# Editing a nanobody against a DUF7768 domain-containing protein

The target, a DUF7768 domain-containing protein: MKKVFVCSPYRGNIEKNTKRAVFAARVICNCGYIPVVPHLYFTQFLNDEDQFERIRGIEYGIELMKECDQLWLLGPEISKGMEYELEIAKEIRIPVILYDEELRRLNPKTLVLDERVDDRFLSIIKGLNCE

The starting nanobody: QVQLVETGGGLVQAGGSLRLSCVASGGTSSIRSIGWFRQAPGKERDFVAGIVIRRGDTYYQDSVKGRFTISRDNAKNTVYLQMNSLKPEDTAVYYCKASTKYFSWYQPNGGVWGRGTLVTVSS

The predicted pose of the binder on its target:
């Protein structure tokens, strides 16, 4: 059964970010896949406000990503924690699906013309194995 | 075959400053992080400060935050630890550790250690 890693922000508007990640996880389940959503799990017992517990959670998430078959990038906002994950995603060549703020799939071939993303997003995703 | 060499240790009076250097050689392109650790006599080796090499993000143990600064010179494959306002409790052998993980200070095993450099802070 395919495992899908969800790369999405947590910090900032935590309530909104959590709801969005939960919704993506339900969509993954409905596709017949296993969602792997580190910040829905590790934040239950690691304090994100403690710098060492936060980076421990990021490292654990990266280890889980290495066991996944696909990565869903919930953009267009990309946090520092997500940048760590995406650097590893580039190295392991995990297939990446891009999503906008409303969880609609973005087309990598026309992304430079897409008003939903900006130059920072385009720069960060450069080198990812986007589908 | 990454090798690490620490330099810059010595004897200093309380309130003084030292700068430690960690020079990396060998297959350094795979290194993602370098951390400084210290071990006082009879104690375990404790984390001091860490840096993510490509990104420059830095992390500090609370007891040294504001007094110590970790930095890098990628052209020289060197990581520095600037230690200011030194206290007798900072006395220890200081080690650098290199890892292929971003946060080497959370790996119980793995990584490459230097041989250490002694820092003695007299009152």
């Amino acid at each position: 059964m395919k495992k899908v890693f969800v790369c999405s922000p947590y910090r900032g508007n935590i309530e909104k970010n959590t709801k969005r990640a939960v919704f993506a996880a339900r969509v993954i389940c409905n596709c017949g896949y296993i969602p792997v959503v580190p910040h829905l799990y590790f934040t239950q017992f690691l304090n994100d406000e403690d710098q060492f517990e936060r980076i421990r959670g990021i490292e654990y998430g990266i280890e889980l990503m290495k066991e996944c078959d696909q990565l869903w990038l919930l953009g267009p906002e990309i946090s520092k924690g997500m940048e760590y994950e995406l650097e590893i995603a580039k190295e392991i060549r995990i297939p990446v699906i891009l999503y906008d703020e409303e969880l609609r799939r973005l087309n990598p071939k026309t992304l430079v013309l897409d008003e939903r993303v900006d130059d920072r997003f385009l720069s960060i995703i450069k080198g990812l194995n986007c589908e | 075959q990454v090798q690490l060499v620490e330099t810059g240790g010595g004897l200093v009076q309380a309130g003084g400053s030292l700068r430690l250097s960690c020079v990396a050689s060998g297959g350094t392109s795979s290194i993602r992080s370098i951390g400084w650790f210290r071990q006082a006599p009879g104690k375990e080796r404790d984390f001091v400060a860490g840096i993510v090499i490509r990104r420059g993000d830095t992390y500090y143990q609370d007891s040294v935050k504001g007094r110590f600064t970790i930095s890098r010179d990628n052209a020289k494959n060197t990581v520095y630890l600037q230690m200011n306002s030194l206290k007798p409790e900072d006395t220890a052998v200081y080690y650098c550790k290199a890892s292929t993980k971003y946060f080497s200070w959370y790996q119980p095993n793995g990584g490459v250690w230097g041989r250490g450099t002694l820092v003695t802070v007299s009152s």

The site is helical. The target's Phe52, Ile55, Ile58, Ile62, Tyr84 and Ile88 offer greasy surface, bordered by Lys80 and several glutamates. The binder's CDR3 lays Tyr102 and Phe103 on this patch, while charged residues in CDR1 and CDR2 pair with the rim. Numbering runs sequentially along each chain and follows no antibody scheme. All structures and outcomes here come from computation, with nothing measured by experiment.

## Mutant 1

The binder's Phe103 to Val greatly reduces predicted binding. In the starting design, the ring rests against the target's Ile55, Ile58, Glu59 and Tyr84. With valine, the complex cannot be modelled confidently, probably because the short side chain fails to span that surface.

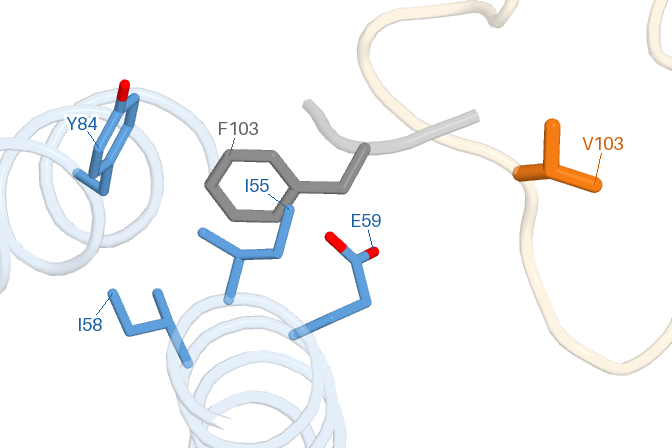
Phe103 to Val laid onto the earlier pose, with the old side chain gray, the new one orange and the target's Ile55, Ile58, Glu59 and Tyr84 blue. Throughout, dashed lines are the polar contacts of just the one model drawn; some don't hold up in repeat predictions, and the text doesn't count them.

## Mutant 2

Arg32 to Gln, Asp57 to Met, Tyr102 to Trp and Phe103 to Leu are together predicted to be very harmful. The first two remove the charges that pair with the target's Glu91 and Lys80, and the others reshape the greasy centre. No reliable pose emerges, and the blame cannot be divided.

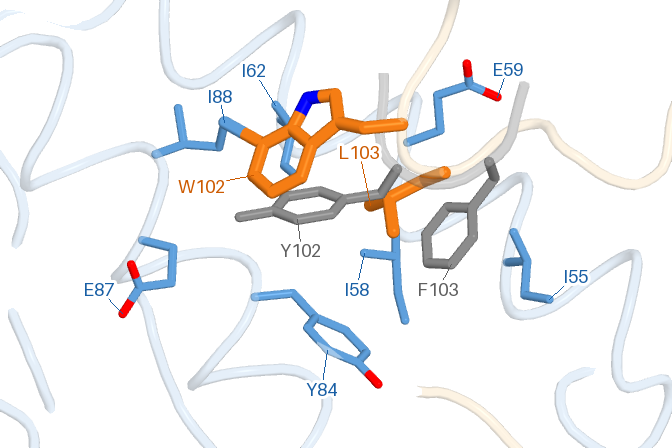
Tyr102 to Trp and Phe103 to Leu, with the target's Ile55, Ile62, Tyr84 and Ile88.

## Mutant 3

With Arg32 to Lys in CDR1, predicted binding is improved, and this becomes the working design. Both residues form a salt bridge with the target's Glu91, so the contacts don't explain the gain. Lysine's smaller tip may simply fit more easily.

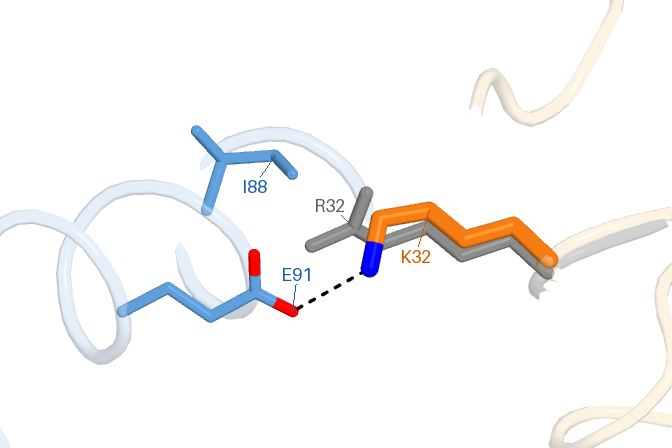
Arg32 to Lys, with the target's Ile88 and Glu91.

## Mutant 4

Combining Asp57 to Glu, Tyr59 to Glu, Phe103 to Leu and Tyr106 to Phe sharply reduces predicted binding. The model is too uncertain to give new contacts. Position 57 keeps its charge, but the rings at 59 and 103 both leave the target's Ile55, and an acid is a plausibly poor neighbour for that isoleucine.

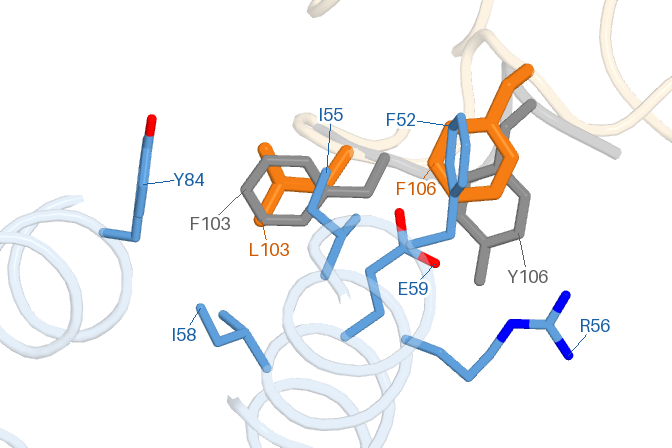
Phe103 to Leu and Tyr106 to Phe, with the target's Phe52, Ile55, Arg56 and Tyr84.

## Mutant 5

Here the edits are Arg54 to Asn, Asp57 to Gly, Phe103 to Tyr and Tyr106 to Arg. Predicted binding is much reduced, leaving no trustworthy pose. Arg54 only grazes the target's Glu87 in the working design, so it has little to lose. Likelier costs include Asp57's bonds to the target's Lys80 and Tyr84, and a hydroxyl added at 103 among isoleucines.

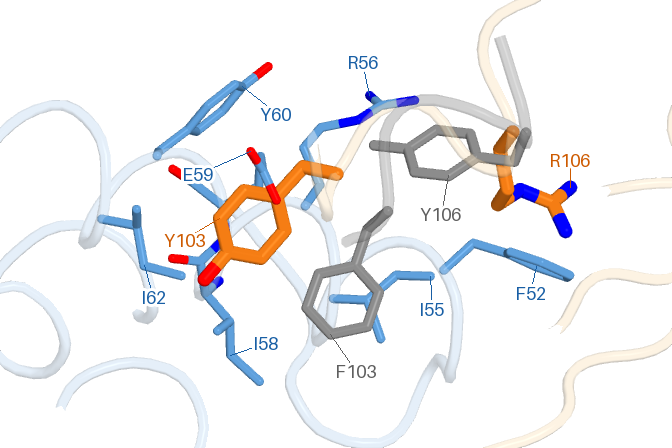
Phe103 to Tyr and Tyr106 to Arg laid onto the earlier pose, with the target's Phe52, Ile55, Arg56 and Ile58.

## Mutant 6

Arg54 to Lys, Arg55 to Trp, Tyr102 to Phe and Trp105 to Tyr are predicted to be helpful as a set, and all enter the working design.

In CDR2, Lys54 turns a glancing contact with the target's Glu87 into packing and a salt bridge. Trp55 gives up arginine's salt bridges but still covers the target's Glu83, Tyr84 and Glu87. In CDR3, Phe102 loses the hydrogen bond to Glu87 and the contact with Ile62 while staying against the target's Tyr84 and Ile88. Tyr105 only brushes the target's Ile55, and the unedited Tyr106 gains a hydrogen bond to the target's Glu59.

Perhaps lysine takes over the charge pairing while tryptophan supplies a broad face, but no edit is tested alone.

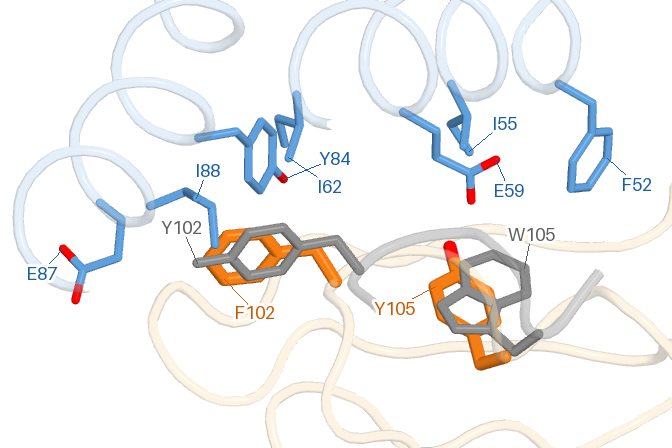
Tyr102 to Phe and Trp105 to Tyr, with the target's Ile55, Tyr84, Glu87 and Ile88.

## Mutant 7

Tyr106 to Lys leaves predicted binding essentially unchanged, and the working design keeps tyrosine. The edit gives up packing on the target's Phe52, Ile55 and Glu59, along with hydrogen bonds, and puts a positive charge near the target's Arg56. The binder's Tyr105, however, settles onto Phe52 and Ile55, and its Phe102 reaches the target's Ile62, which may compensate.

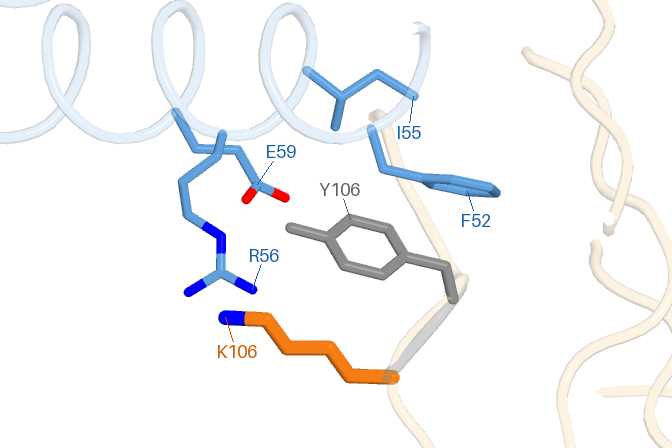
Tyr106 to Lys, with the target's Phe52, Ile55, Arg56 and Glu59.

## Mutant 8

Trp55 to Tyr, Tyr59 to Ser, Phe103 to Asn and Ser104 to Arg greatly reduce predicted binding. The binder has no dependable placement. Small polar residues replace both rings that sit firmly on the target's Ile55 from positions 59 and 103, which probably leaves greasy surface poorly covered.

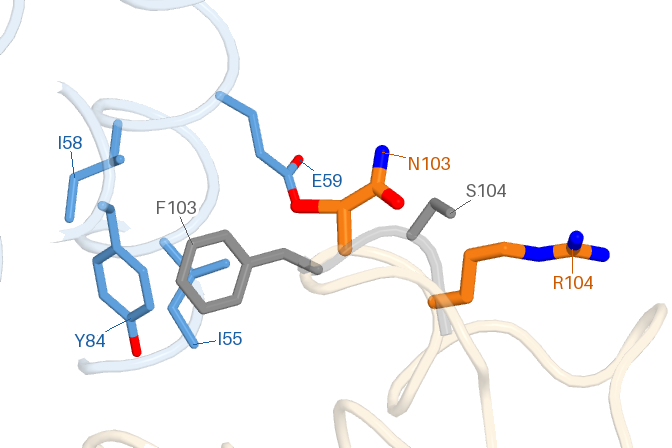
Phe103 to Asn and Ser104 to Arg, with the target's Ile55, Ile58, Glu59 and Tyr84.

## Mutant 9

The combination of Ser30 to Gly, Lys32 to Tyr, Lys54 to Arg and Trp55 to Arg is predicted to be strongly harmful, and the pose becomes uncertain. Both arginines are tolerated in the starting design, and Ser30 has no lasting contact. That casts suspicion on Tyr32, which cannot form a salt bridge with the target's Glu91, though its effect is not isolated.

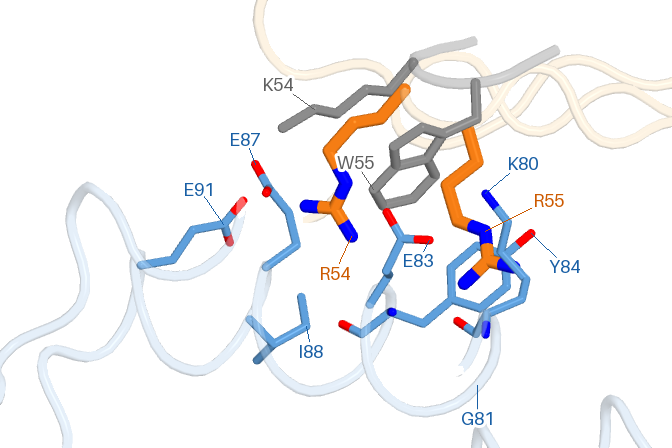
Trp55 to Arg and Lys54 to Arg laid onto the earlier pose, with the target's Glu83, Tyr84, Glu87 and Glu91.

## Mutant 10

With Asp57 to Gln, Tyr59 to Thr, Phe102 to Ile and Phe103 to Met, predicted binding is severely reduced. No convincing complex forms in the model. The charge facing the target's Lys80 is gone, and the replacements at 102 and 103, though hydrophobic, may lack the flat shape that suits the patch around the target's Tyr84.

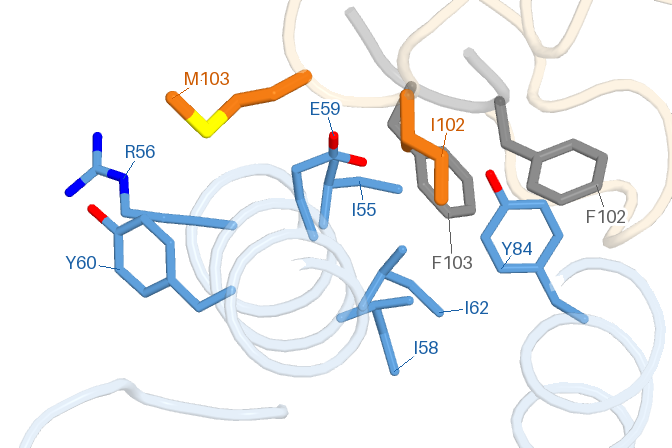
Phe102 to Ile and Phe103 to Met, with the target's Ile55, Ile58, Ile62 and Tyr84.

## Mutant 11

Val52 to Glu, Asp57 to Lys, Phe102 to Leu and Phe103 to Met are jointly predicted to be very harmful. The new contacts cannot be read with confidence. In the old pose, an acid would replace valine against the target's Tyr84 and a lysine would face the target's Lys80. Either could compound the loss of the central rings.

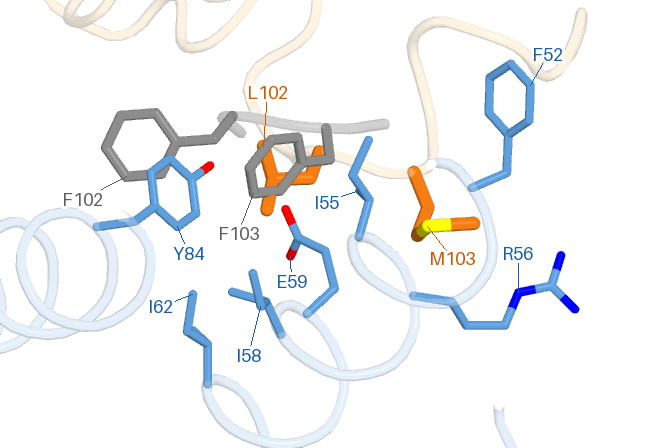
Phe103 to Met and Phe102 to Leu, with the target's Ile55, Ile58, Ile62 and Tyr84.

## Mutant 12

After Tyr59 to Gln, Phe102 to His, Tyr105 to Leu and Tyr106 to Phe, predicted binding is heavily reduced, without a settled pose, even though Phe103 remains. More polar residues at 59 and 102 would meet the target's Ile55 and Ile88. These seem likelier causes than the lost hydroxyl at 106, since mutant 7 tolerates losing that whole tyrosine.

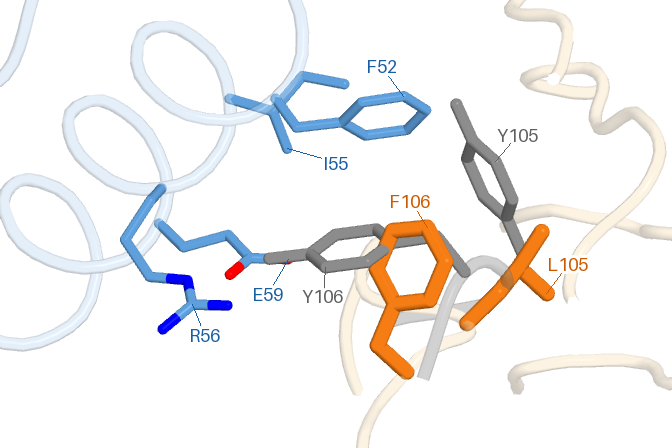
Tyr106 to Phe and Tyr105 to Leu laid onto the earlier pose, with the target's Phe52, Ile55, Arg56 and Glu59.

## Mutant 13

Tyr106 to Arg, Gln107 to Glu, Pro108 to Arg and Asn109 to Asp improve predicted binding, and the working design adopts them all. The new side chains offer no direct explanation. Residues 107 to 109 make no steady contact, and Arg106 trades tyrosine's packing and hydrogen bonds for a place near the target's like-charged Arg56. The binder's Lys54 also comes close to the target's Lys90.

As in mutant 7, Tyr105 now packs against the target's Phe52 and Ile55. That shift brings no net gain there, so the additional edits may help through the shape of the loop.

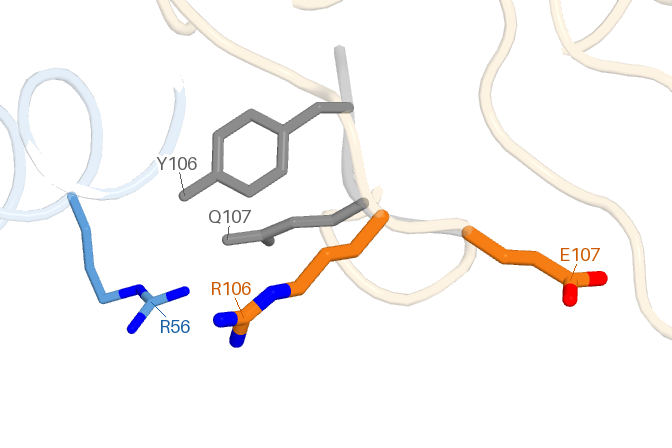
Tyr106 to Arg and Gln107 to Glu near the target's Arg56, with the old binder laid onto the new pose.

## Mutant 14

Val52 to Leu, Tyr59 to Val, Phe102 to Ile and Phe103 to Leu are predicted to be highly harmful together. Leu52 still meets the target's Tyr84, and Val59 keeps the target's Gln51 and Ile55 while adding Phe52. The visible losses lie in CDR3: Ile102 lets go of the target's Glu87 and Ile88, and Leu103 retains only Ile55. The binder's Lys32 picks up Ile88, but the smaller central side chains appear to cover too little.

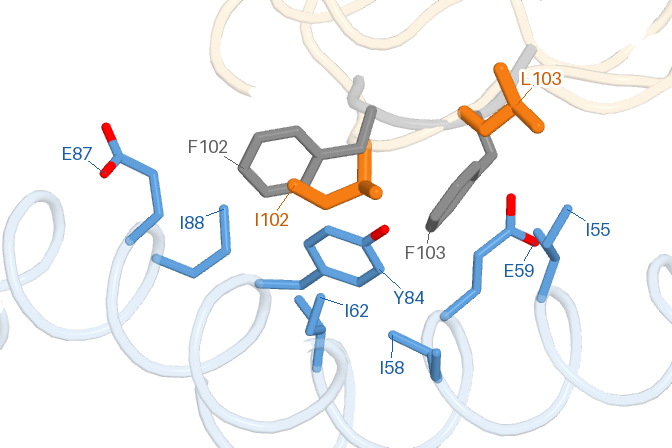
Phe102 to Ile and Phe103 to Leu, with the target's Ile55, Ile58, Tyr84 and Ile88.

## Mutant 15

Phe103 to Leu on its own reduces predicted binding, and the working design stands. Leucine touches the target's Phe52 and Ile55 and makes a backbone hydrogen bond to Glu59, but no longer reaches Ile58 or Tyr84. The binder's Tyr59 gains a hydrogen bond to the target's Tyr84, yet both it and Tyr105 slip off Ile55. The phenyl ring probably bridges the patch in a way leucine cannot.

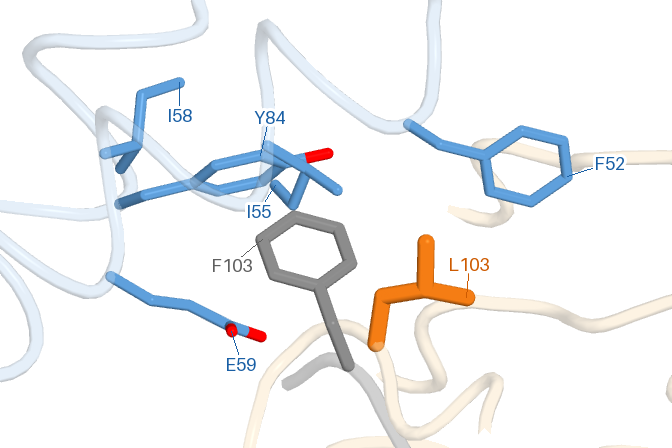
Phe103 to Leu, with the target's Phe52, Ile55, Ile58 and Tyr84.

## What the target wants

The best design is mutant 13, which also carries the edits of mutants 3 and 6. Its modelled interface is confident, and its predicted binding is greatly improved over the start.

Its sequence: QVQLVETGGGLVQAGGSLRLSCVASGGTSSIKSIGWFRQAPGKERDFVAGIVIKWGDTYYQDSVKGRFTISRDNAKNTVYLQMNSLKPEDTAVYYCKASTKFFSYRERDGGVWGRGTLVTVSS

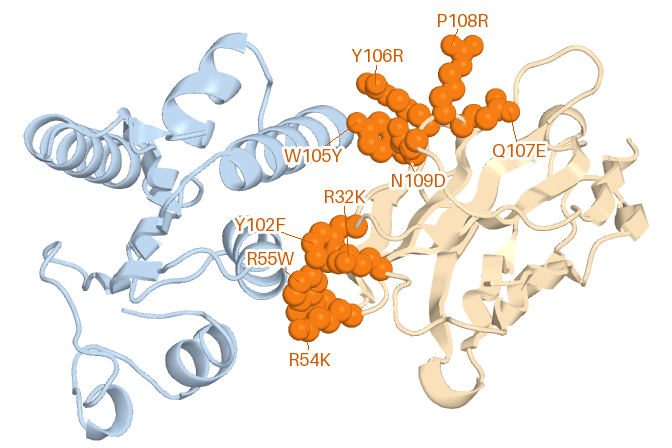
The final complex, with the target pale blue, the binder pale orange and side chains that differ from the start as orange spheres.

The predictions favor an aromatic centre. The clearest requirement is the binder's Phe103, spanning the target's Ile55, Ile58, Glu59 and Tyr84, where valine and leucine each do worse. Beside it, Phe102 covers the target's Ile62, Tyr84 and Ile88. The binder's Trp55 and Val52 also meet Tyr84, while its Tyr59 and Tyr105 cover the target's Ile55.

At the rim, the predictions favor complementary charges: the binder's Lys32 with the target's Glu91, Lys54 with Glu87, and Asp57 with Lys80. Only the choice of lysine at 32 is tested alone. Binder positions 106 to 109 accept charged residues, apparently with Tyr105 taking over the nearby packing.

Above all, avoid shrinking the ring at 103. On the weaker evidence of combined edits, also avoid polar or aliphatic replacements at 59 and 102, and removing the charges at 32 and 57.